# Side-chain substitutions in a minibinder for ATP synthase subunit delta

The target is ATP synthase subunit delta from *Mesorhizobium japonicum*.

Target sequence: MAQSSSPISGVAERYAGSLFELALQANSVAKVESDLNSFEAMLAGSSDLTRLINSPVFSGEEQAKAIAAIADKAGITGLTGNFLRVVARNRRLFAVPGMIKAFRQIAAEHRGETAAEVTSAHELTAAQQTELKAALKSVAGKDVAISVTVDPSLLGGLVVKIGSRQIDTSLKTKLNSLKLALKEVG

Starting binder sequence: MKKKKKKSLEEEKEEEKKFVKEMFKALREALPESGLSKESYKKLLKNLEKIEEKMLRELYEEYKRKYEEQ

Modelled complex:
Amino acid sequence: MAQSSSPISGVAERYAGSLFELALQANSVAKVESDLNSFEAMLAGSSDLTRLINSPVFSGEEQAKAIAAIADKAGITGLTGNFLRVVARNRRLFAVPGMIKAFRQIAAEHRGETAAEVTSAHELTAAQQTELKAALKSVAGKDVAISVTVDPSLLGGLVVKIGSRQIDTSLKTKLNSLKLALKEVG
Amino acid sequence: MKKKKKKSLEEEKEEEKKFVKEMFKALREALPESGLSKESYKKLLKNLEKIEEKMLRELYEEYKRKYEEQ
Repeated sequence: MAQSSSPISGVAERYAGSLFELALQANSVAKVESDLNSFEAMLAGSSDLTRLINSPVFSGEEQAKAIAAIADKAGITGLTGNFLRVVARNRRLFAVPGMIKAFRQIAAEHRGETAAEVTSAHELTAAQQTELKAALKSVAGKDVAISVTVDPSLLGGLVVKIGSRQIDTSLKTKLNSLKLALKEVG
Repeated sequence: MKKKKKKSLEEEKEEEKKFVKEMFKALREALPESGLSKESYKKLLKNLEKIEEKMLRELYEEYKRKYEEQ
């Protein structure tokens, strides 16, 4: 175990840290983060892509060709595009989800933001995400970087991990209650 | 994990070193798309070398520790 309570492997943290440091110096953190978020969204929406990155039957060259085509279609270029191609060629795509989470956390900390991990039973609309961000910002006193994961096994509602706290509530009713309760405290 | 897949610790280290070098080469190739001035680009290339050297040093120390725990 690299650090106590670390949810990310040391390999993922090392590569994400190096990518972030370079992106920062090249003034491209926003572009890289956007590209990584786009790739993560494609993983969530495609079981075929998830199989591609996790299956041992694909050669590194096959993974690299597939990732190049996907990156081109998604407009993932520059640092992120070259990073993903090398990771694919070396058969390390399975580690990319962890790298994305590490990169996002590092970037949020650099911006002075508090990171929030949100798990929801279904996808949140843009309006729901905006409302959730506003509610959490009210409590945290600063901008909140939200990472949303869909887990249908929740049956309904959402789980928010922010800092060392975890809040488990249903999406519609409890988001309203959470928002109202948090505003009254502050 | 130990030496999985019949790879020695030294072989694993060399594979990681090769990956790091390949990665930084590819990242360097992406830098002209940043739109920086000539002076900023040259400075960025120097910093890229420093980041790579740091990562390679960290890798060396990690494997040195693993070897001592073996």

Every structure and effect described here is computed, and none rests on a binding measurement.

## The helix pair over the target's Tyr15 and Leu22

The first candidate is E16P/F19A/L27I/I51M. Binder Glu16 bonds to target Tyr15 and Arg92, while Phe19 nestles among target Tyr15, Val86, Val87, Asn90 and Arg92. Binder Leu27 meets target Leu22 and Leu79, and Ile51 meets target Ser18, Glu21 and Leu22. With these substitutions, binding is expected to fall sharply relative to the starting design, which remains the baseline. No reliable complex emerges. Proline may disrupt the first helix and alanine may leave a cavity, but their effects cannot be separated.

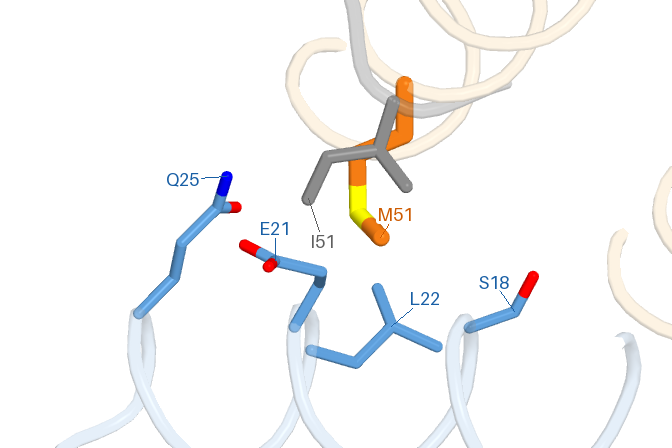
I51M beside target Ser18, Glu21, Leu22 and Gln25, with the old side chain gray, the new one orange and target residues blue. Here and below, any dashes link polar atoms that lie close in one sampled model; some don't hold up in repeat predictions, and the text doesn't count them.

E22K/M55Y alters binder Glu22, which pairs with target Arg89 and hydrogen-bonds to Asn90, and binder Met55, which rests against target Arg14 and Tyr15. For this binder, the pair is predicted to hinder binding severely and is dropped. Its placement is uncertain, though lysine would plausibly repel Arg89 and a rigid tyrosine may fit poorly.

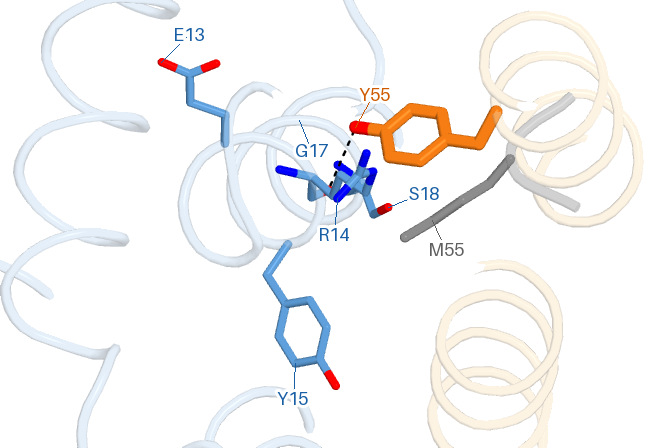
M55Y near target Glu13, Arg14, Tyr15, Gly17 and Ser18.

In V20L/L48A, binder Val20 only grazes target Tyr15, and binder Leu48 lies against target Leu22. The candidate is likely beneficial for binding and becomes the baseline. Leu20 reaches target Arg14, while Ala48 scarcely meets Leu22. Binder Glu16, Met23 and Phe24 gain contacts with target Arg14, Val86 and Ser18, respectively, as binder Glu33, Leu44 and Met55 each lose one. Redistributing bulk between the helices may let them settle differently.

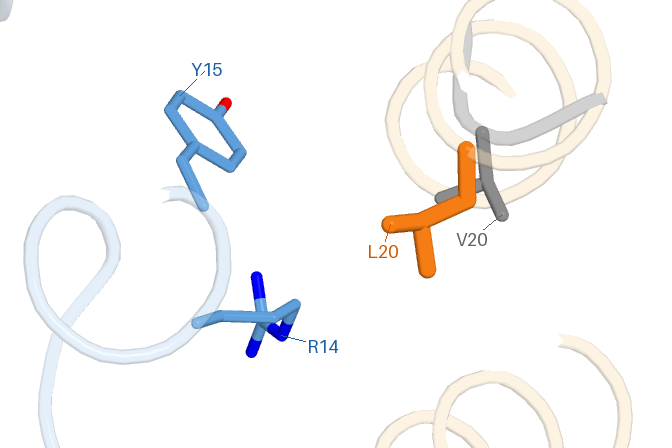
V20L beside target Arg14 and Tyr15.

## Around the target's Arg14 and Glu21

E15D/N47K/M55R/E58I comes next. Binder Glu15 brushes target Arg92, Asn47 hydrogen-bonds to target Gln25, Met55 now skims target Arg14, Gly17, Ser18 and Glu21, and Glu58 has no lasting contact. Once these substitutions are made, predicted binding drops far below the baseline, which stands. The binder has no well-defined position, and disturbing the bond to Gln25 is one possible cause.

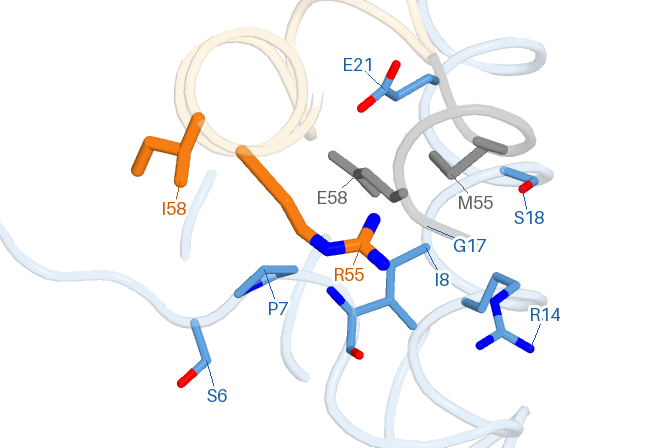
M55R and E58I near target Ile8, Arg14, Gly17, Ser18 and Glu21.

M1E/M55R changes binder Met1, which has no stable partner, and the loosely engaged binder Met55. The pair is predicted to help binding and is carried forward. Glu1 remains unengaged, whereas Arg55 forms salt bridges with target Glu13 and Glu21, lies against Gly17 and hydrogen-bonds to its backbone. A long, positive side chain appears to suit this acidic patch, suggesting that the previous candidate suffered from its other substitutions.

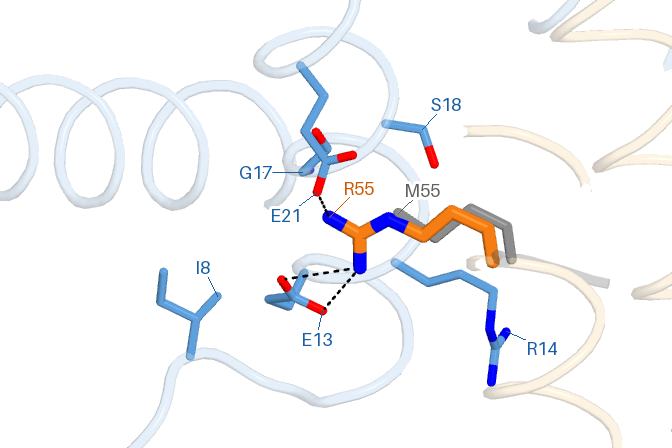
M55R among target Glu13, Arg14, Gly17, Ser18 and Glu21.

L20R/K54V replaces binder Leu20, now against target Arg14 and Tyr15, and binder Lys54, which forms a salt bridge with target Glu21. It is likely very detrimental to binding and is discarded. No dependable arrangement is found. Arginine would bring like charge close to Arg14, and valine cannot pair with Glu21, so either could contribute.

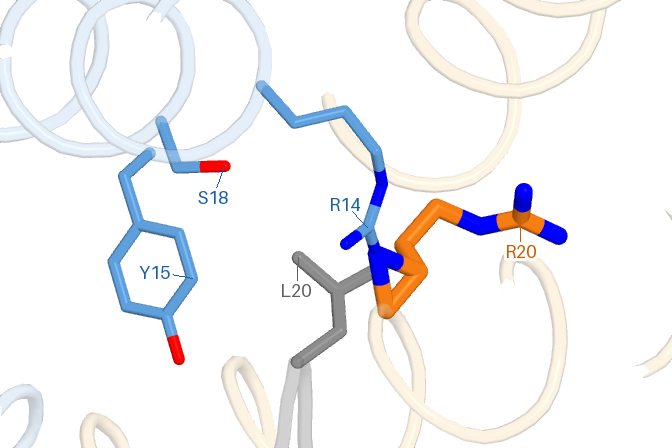
L20R near target Arg14, Tyr15 and Ser18.

## The margins of the interface

In L31F/L59R, binder Leu31 lightly contacts target Leu22, Ala26 and Leu79, and binder Leu59 leans on target Arg14. Binding is expected to decrease greatly, leaving the baseline unchanged. The complex is poorly defined, perhaps because phenylalanine crowds its surroundings or the new arginine repels Arg14.

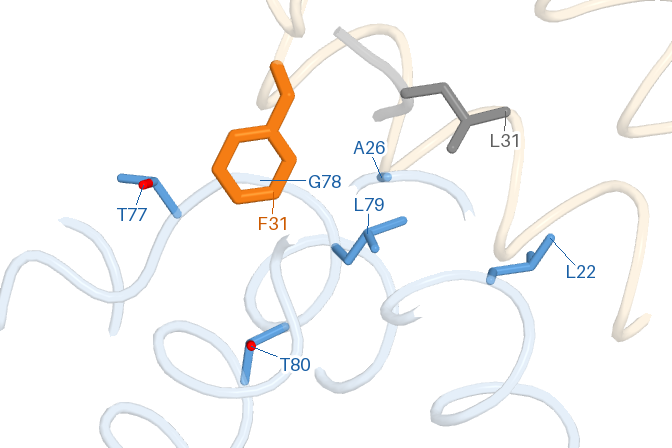
L31F near target Leu22, Ala26, Gly78 and Leu79.

E29D/Y63F involves binder Glu29, just within reach of target Asn82, and binder Tyr63, which makes no persistent contact. The pair is predicted to be roughly binding-neutral and is not retained. Asp29 likewise grazes Asn82 and Phe63 stays unengaged, as might be expected of conservative changes at the periphery.

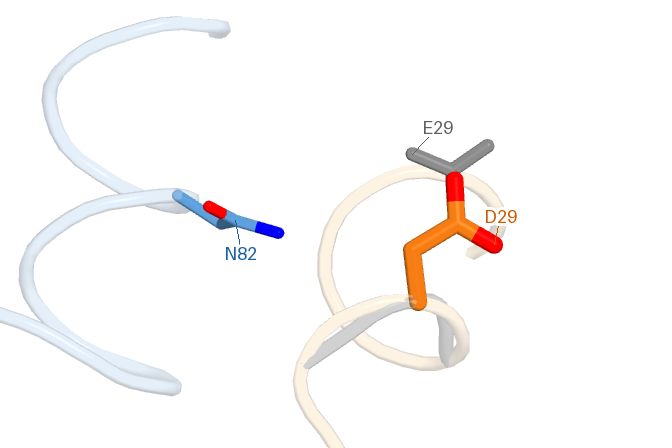
E29D beside target Asn82.

Among the binder residues altered in E15D/S34M/S40E/E68K, only Glu15 touches the target, lightly at Arg92. The candidate is likely favorable for binding and becomes the baseline. Asp15 keeps that faint contact and Glu40 and Lys68 find no partner, but Met34 extends from the binder's loop onto target Leu79. Binder Ala26, Leu44 and Ile51 gain packing, while Phe24 and Pro32 lose some. Covering the hydrophobic Leu79 is a plausible reason, although S34M is not tested alone.

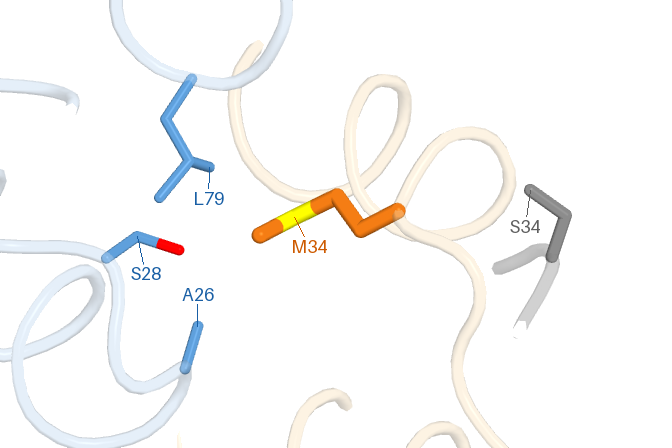
S34M near target Ala26, Ser28 and Leu79.

## The target's polar contacts and its Val86 face

N47A/R55D changes binder Asn47, hydrogen-bonded to target Gln25, and binder Arg55, which bridges target Glu13 and Glu21 and now bonds to Ser18. With this pair, binding is expected to weaken markedly, and the baseline is kept. The binder cannot be placed reliably. Alanine forfeits a side-chain hydrogen bond, and aspartate would probably be repelled by both glutamates.

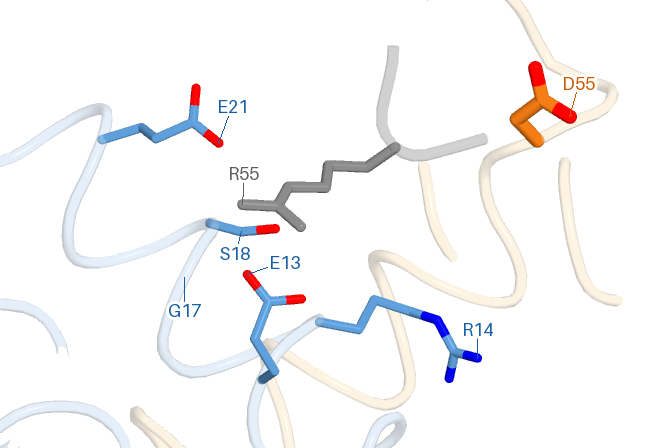
R55D near target Glu13, Gly17, Ser18 and Glu21.

E16F/F19V/L20I/A26L spans the first helix. Binder Glu16 bonds to target Arg14, Tyr15 and Arg92, Phe19 sits between target Tyr15 and Val86, and Leu20 meets target Arg14 and Tyr15. Binder Ala26 fits against target Asn82 and Val86, with a backbone hydrogen bond to the former. The set is predicted to hinder binding greatly and is rejected. No trustworthy complex results, and lost salt bridges, a smaller residue at 19 and crowding at 26 are all possible causes.

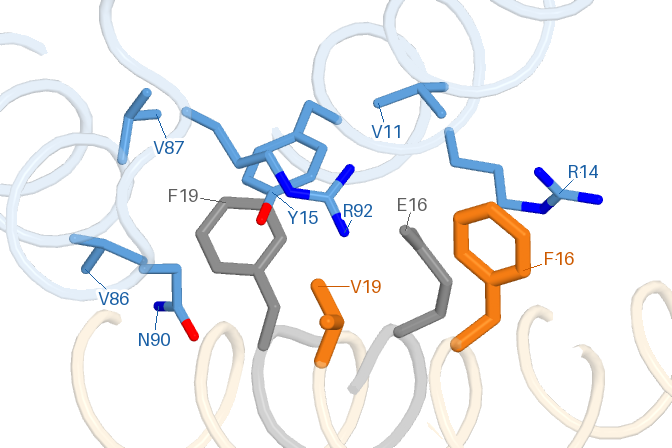
E16F and F19V near target Arg14, Tyr15, Val86, Val87, Asn90 and Arg92.

A26D/K38S/N47E/L59I revisits binder Ala26, against target Asn82 and Val86, and binder Asn47, bonded to target Gln25. Binder Lys38 has no stable partner, and Leu59 now only brushes target Arg14. The candidate is likely highly detrimental to binding and is set aside. Its geometry is unresolved, but a charged aspartate may be hard to accommodate in the close fit at 26.

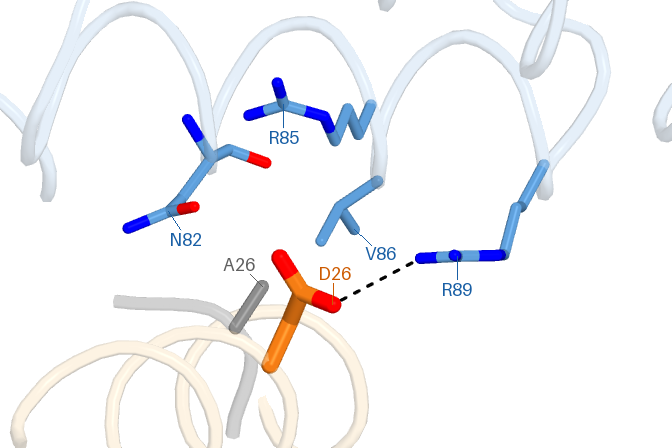
A26D near target Asn82, Arg85, Val86 and Arg89.

E22Q/R55D replaces binder Glu22, hydrogen-bonded to target Asn90, and again binder Arg55, between target Glu13 and Glu21. Predicted binding falls steeply, so the baseline holds. Again no reliable complex appears. Glutamine can still hydrogen-bond, and both R55D candidates fare similarly, making the charge reversal the likelier cause.

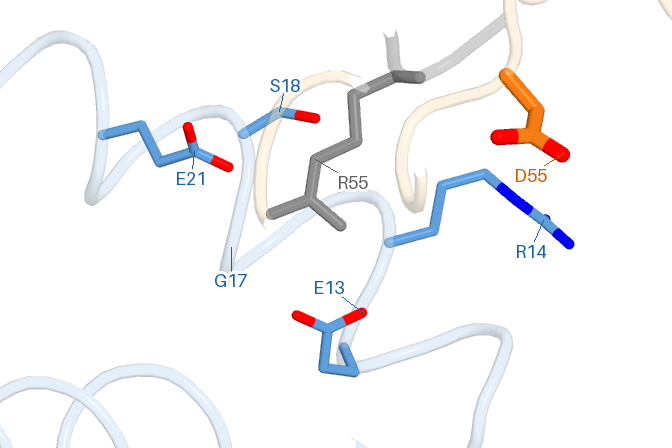
R55D among target Glu13, Arg14, Gly17, Ser18 and Glu21.

In D15E/F19Y/E22D/L59Q, binder Asp15 and Leu59 skim target Arg92 and Arg14, respectively. Binder Phe19 occupies the pocket by target Tyr15 and Val87, and binder Glu22 bonds to target Asn90. The combination is predicted to impair binding severely and is not adopted. With the binding mode uncertain, the added hydroxyl at 19 and the shorter reach at 22 are both suspects.

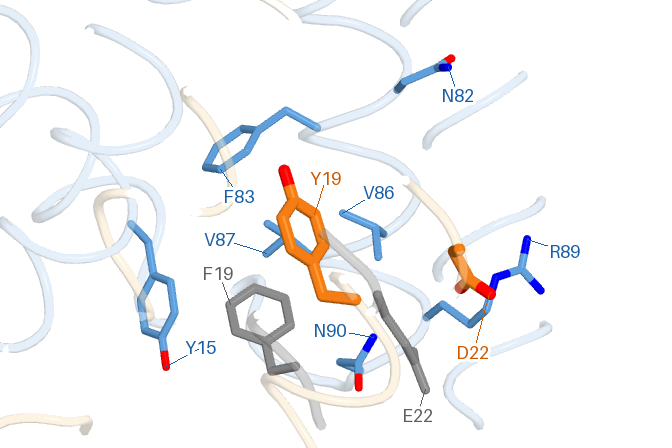
F19Y and E22D near target Tyr15, Val86, Val87, Arg89 and Asn90.

F19Y/A30S alters binder Phe19 in that same pocket and binder Ala30, which rests on target Gly78, Leu79 and Asn82. It is likely very unfavorable for binding and is dropped. Ser30 gains hydrogen bonds to target Asn82 and the Gly78 backbone, but Tyr19 loses target Val87. Binder Glu16 loses its bond to target Tyr15, and binder Ala48 and Arg55 lose packing on target Leu22 and Gly17. Adding hydroxyls at two snug sites may displace the helices, outweighing the new bonds.

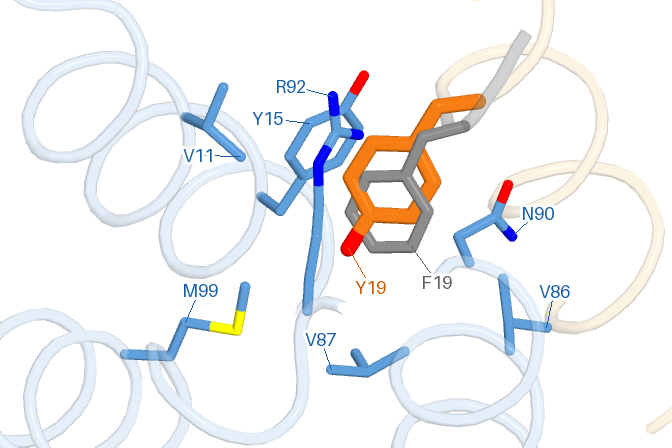
F19Y among target Tyr15, Val86, Val87, Asn90 and Arg92.

## What the predictions favor

The best design combines M1E/E15D/V20L/S34M/S40E/L48A/M55R/E68K. Its interface is modelled with confidence, and it is predicted to bind far better than the starting design.

Final binder sequence: EKKKKKKSLEEEKEDEKKFLKEMFKALREALPEMGLSKEEYKKLLKNAEKIEEKRLRELYEEYKRKYKEQ

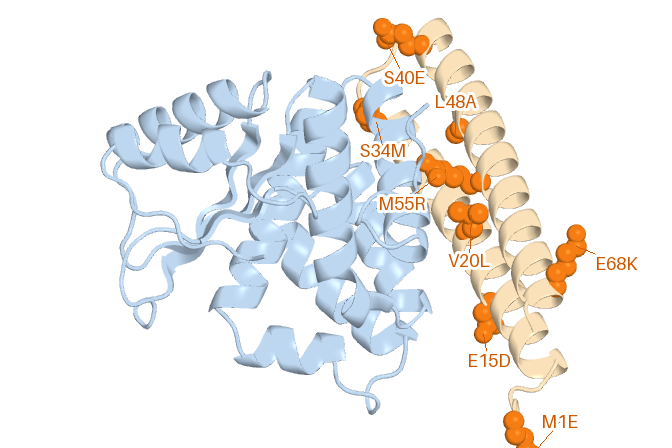
The final complex, with the target pale blue, the binder pale orange and side chains that differ from the start as orange spheres.

The predictions favor a hydrophobic core, with binder Phe19, Leu20, Met23 and Leu27 covering target Tyr15, Leu22, Phe83 and Val86, Ile51 adding to the cover of Leu22, and Met34 reaching target Leu79. Small alanines suit binder positions 26, 30 and 48.

Around this core they favor complementary polar groups: binder Glu16 for target Arg14 and Arg92, binder Lys54 and Arg55 for the target's Glu13 and Glu21 patch, and binder Glu22 and Asn47 for target Asn90 and Gln25, respectively.

Because substitutions always come in groups, the cautions are inferences. The predictions argue against acid at binder position 55, positive charge beside target Arg14, bulk or charge at binder position 26, and shrinking Phe19 or giving it a hydroxyl.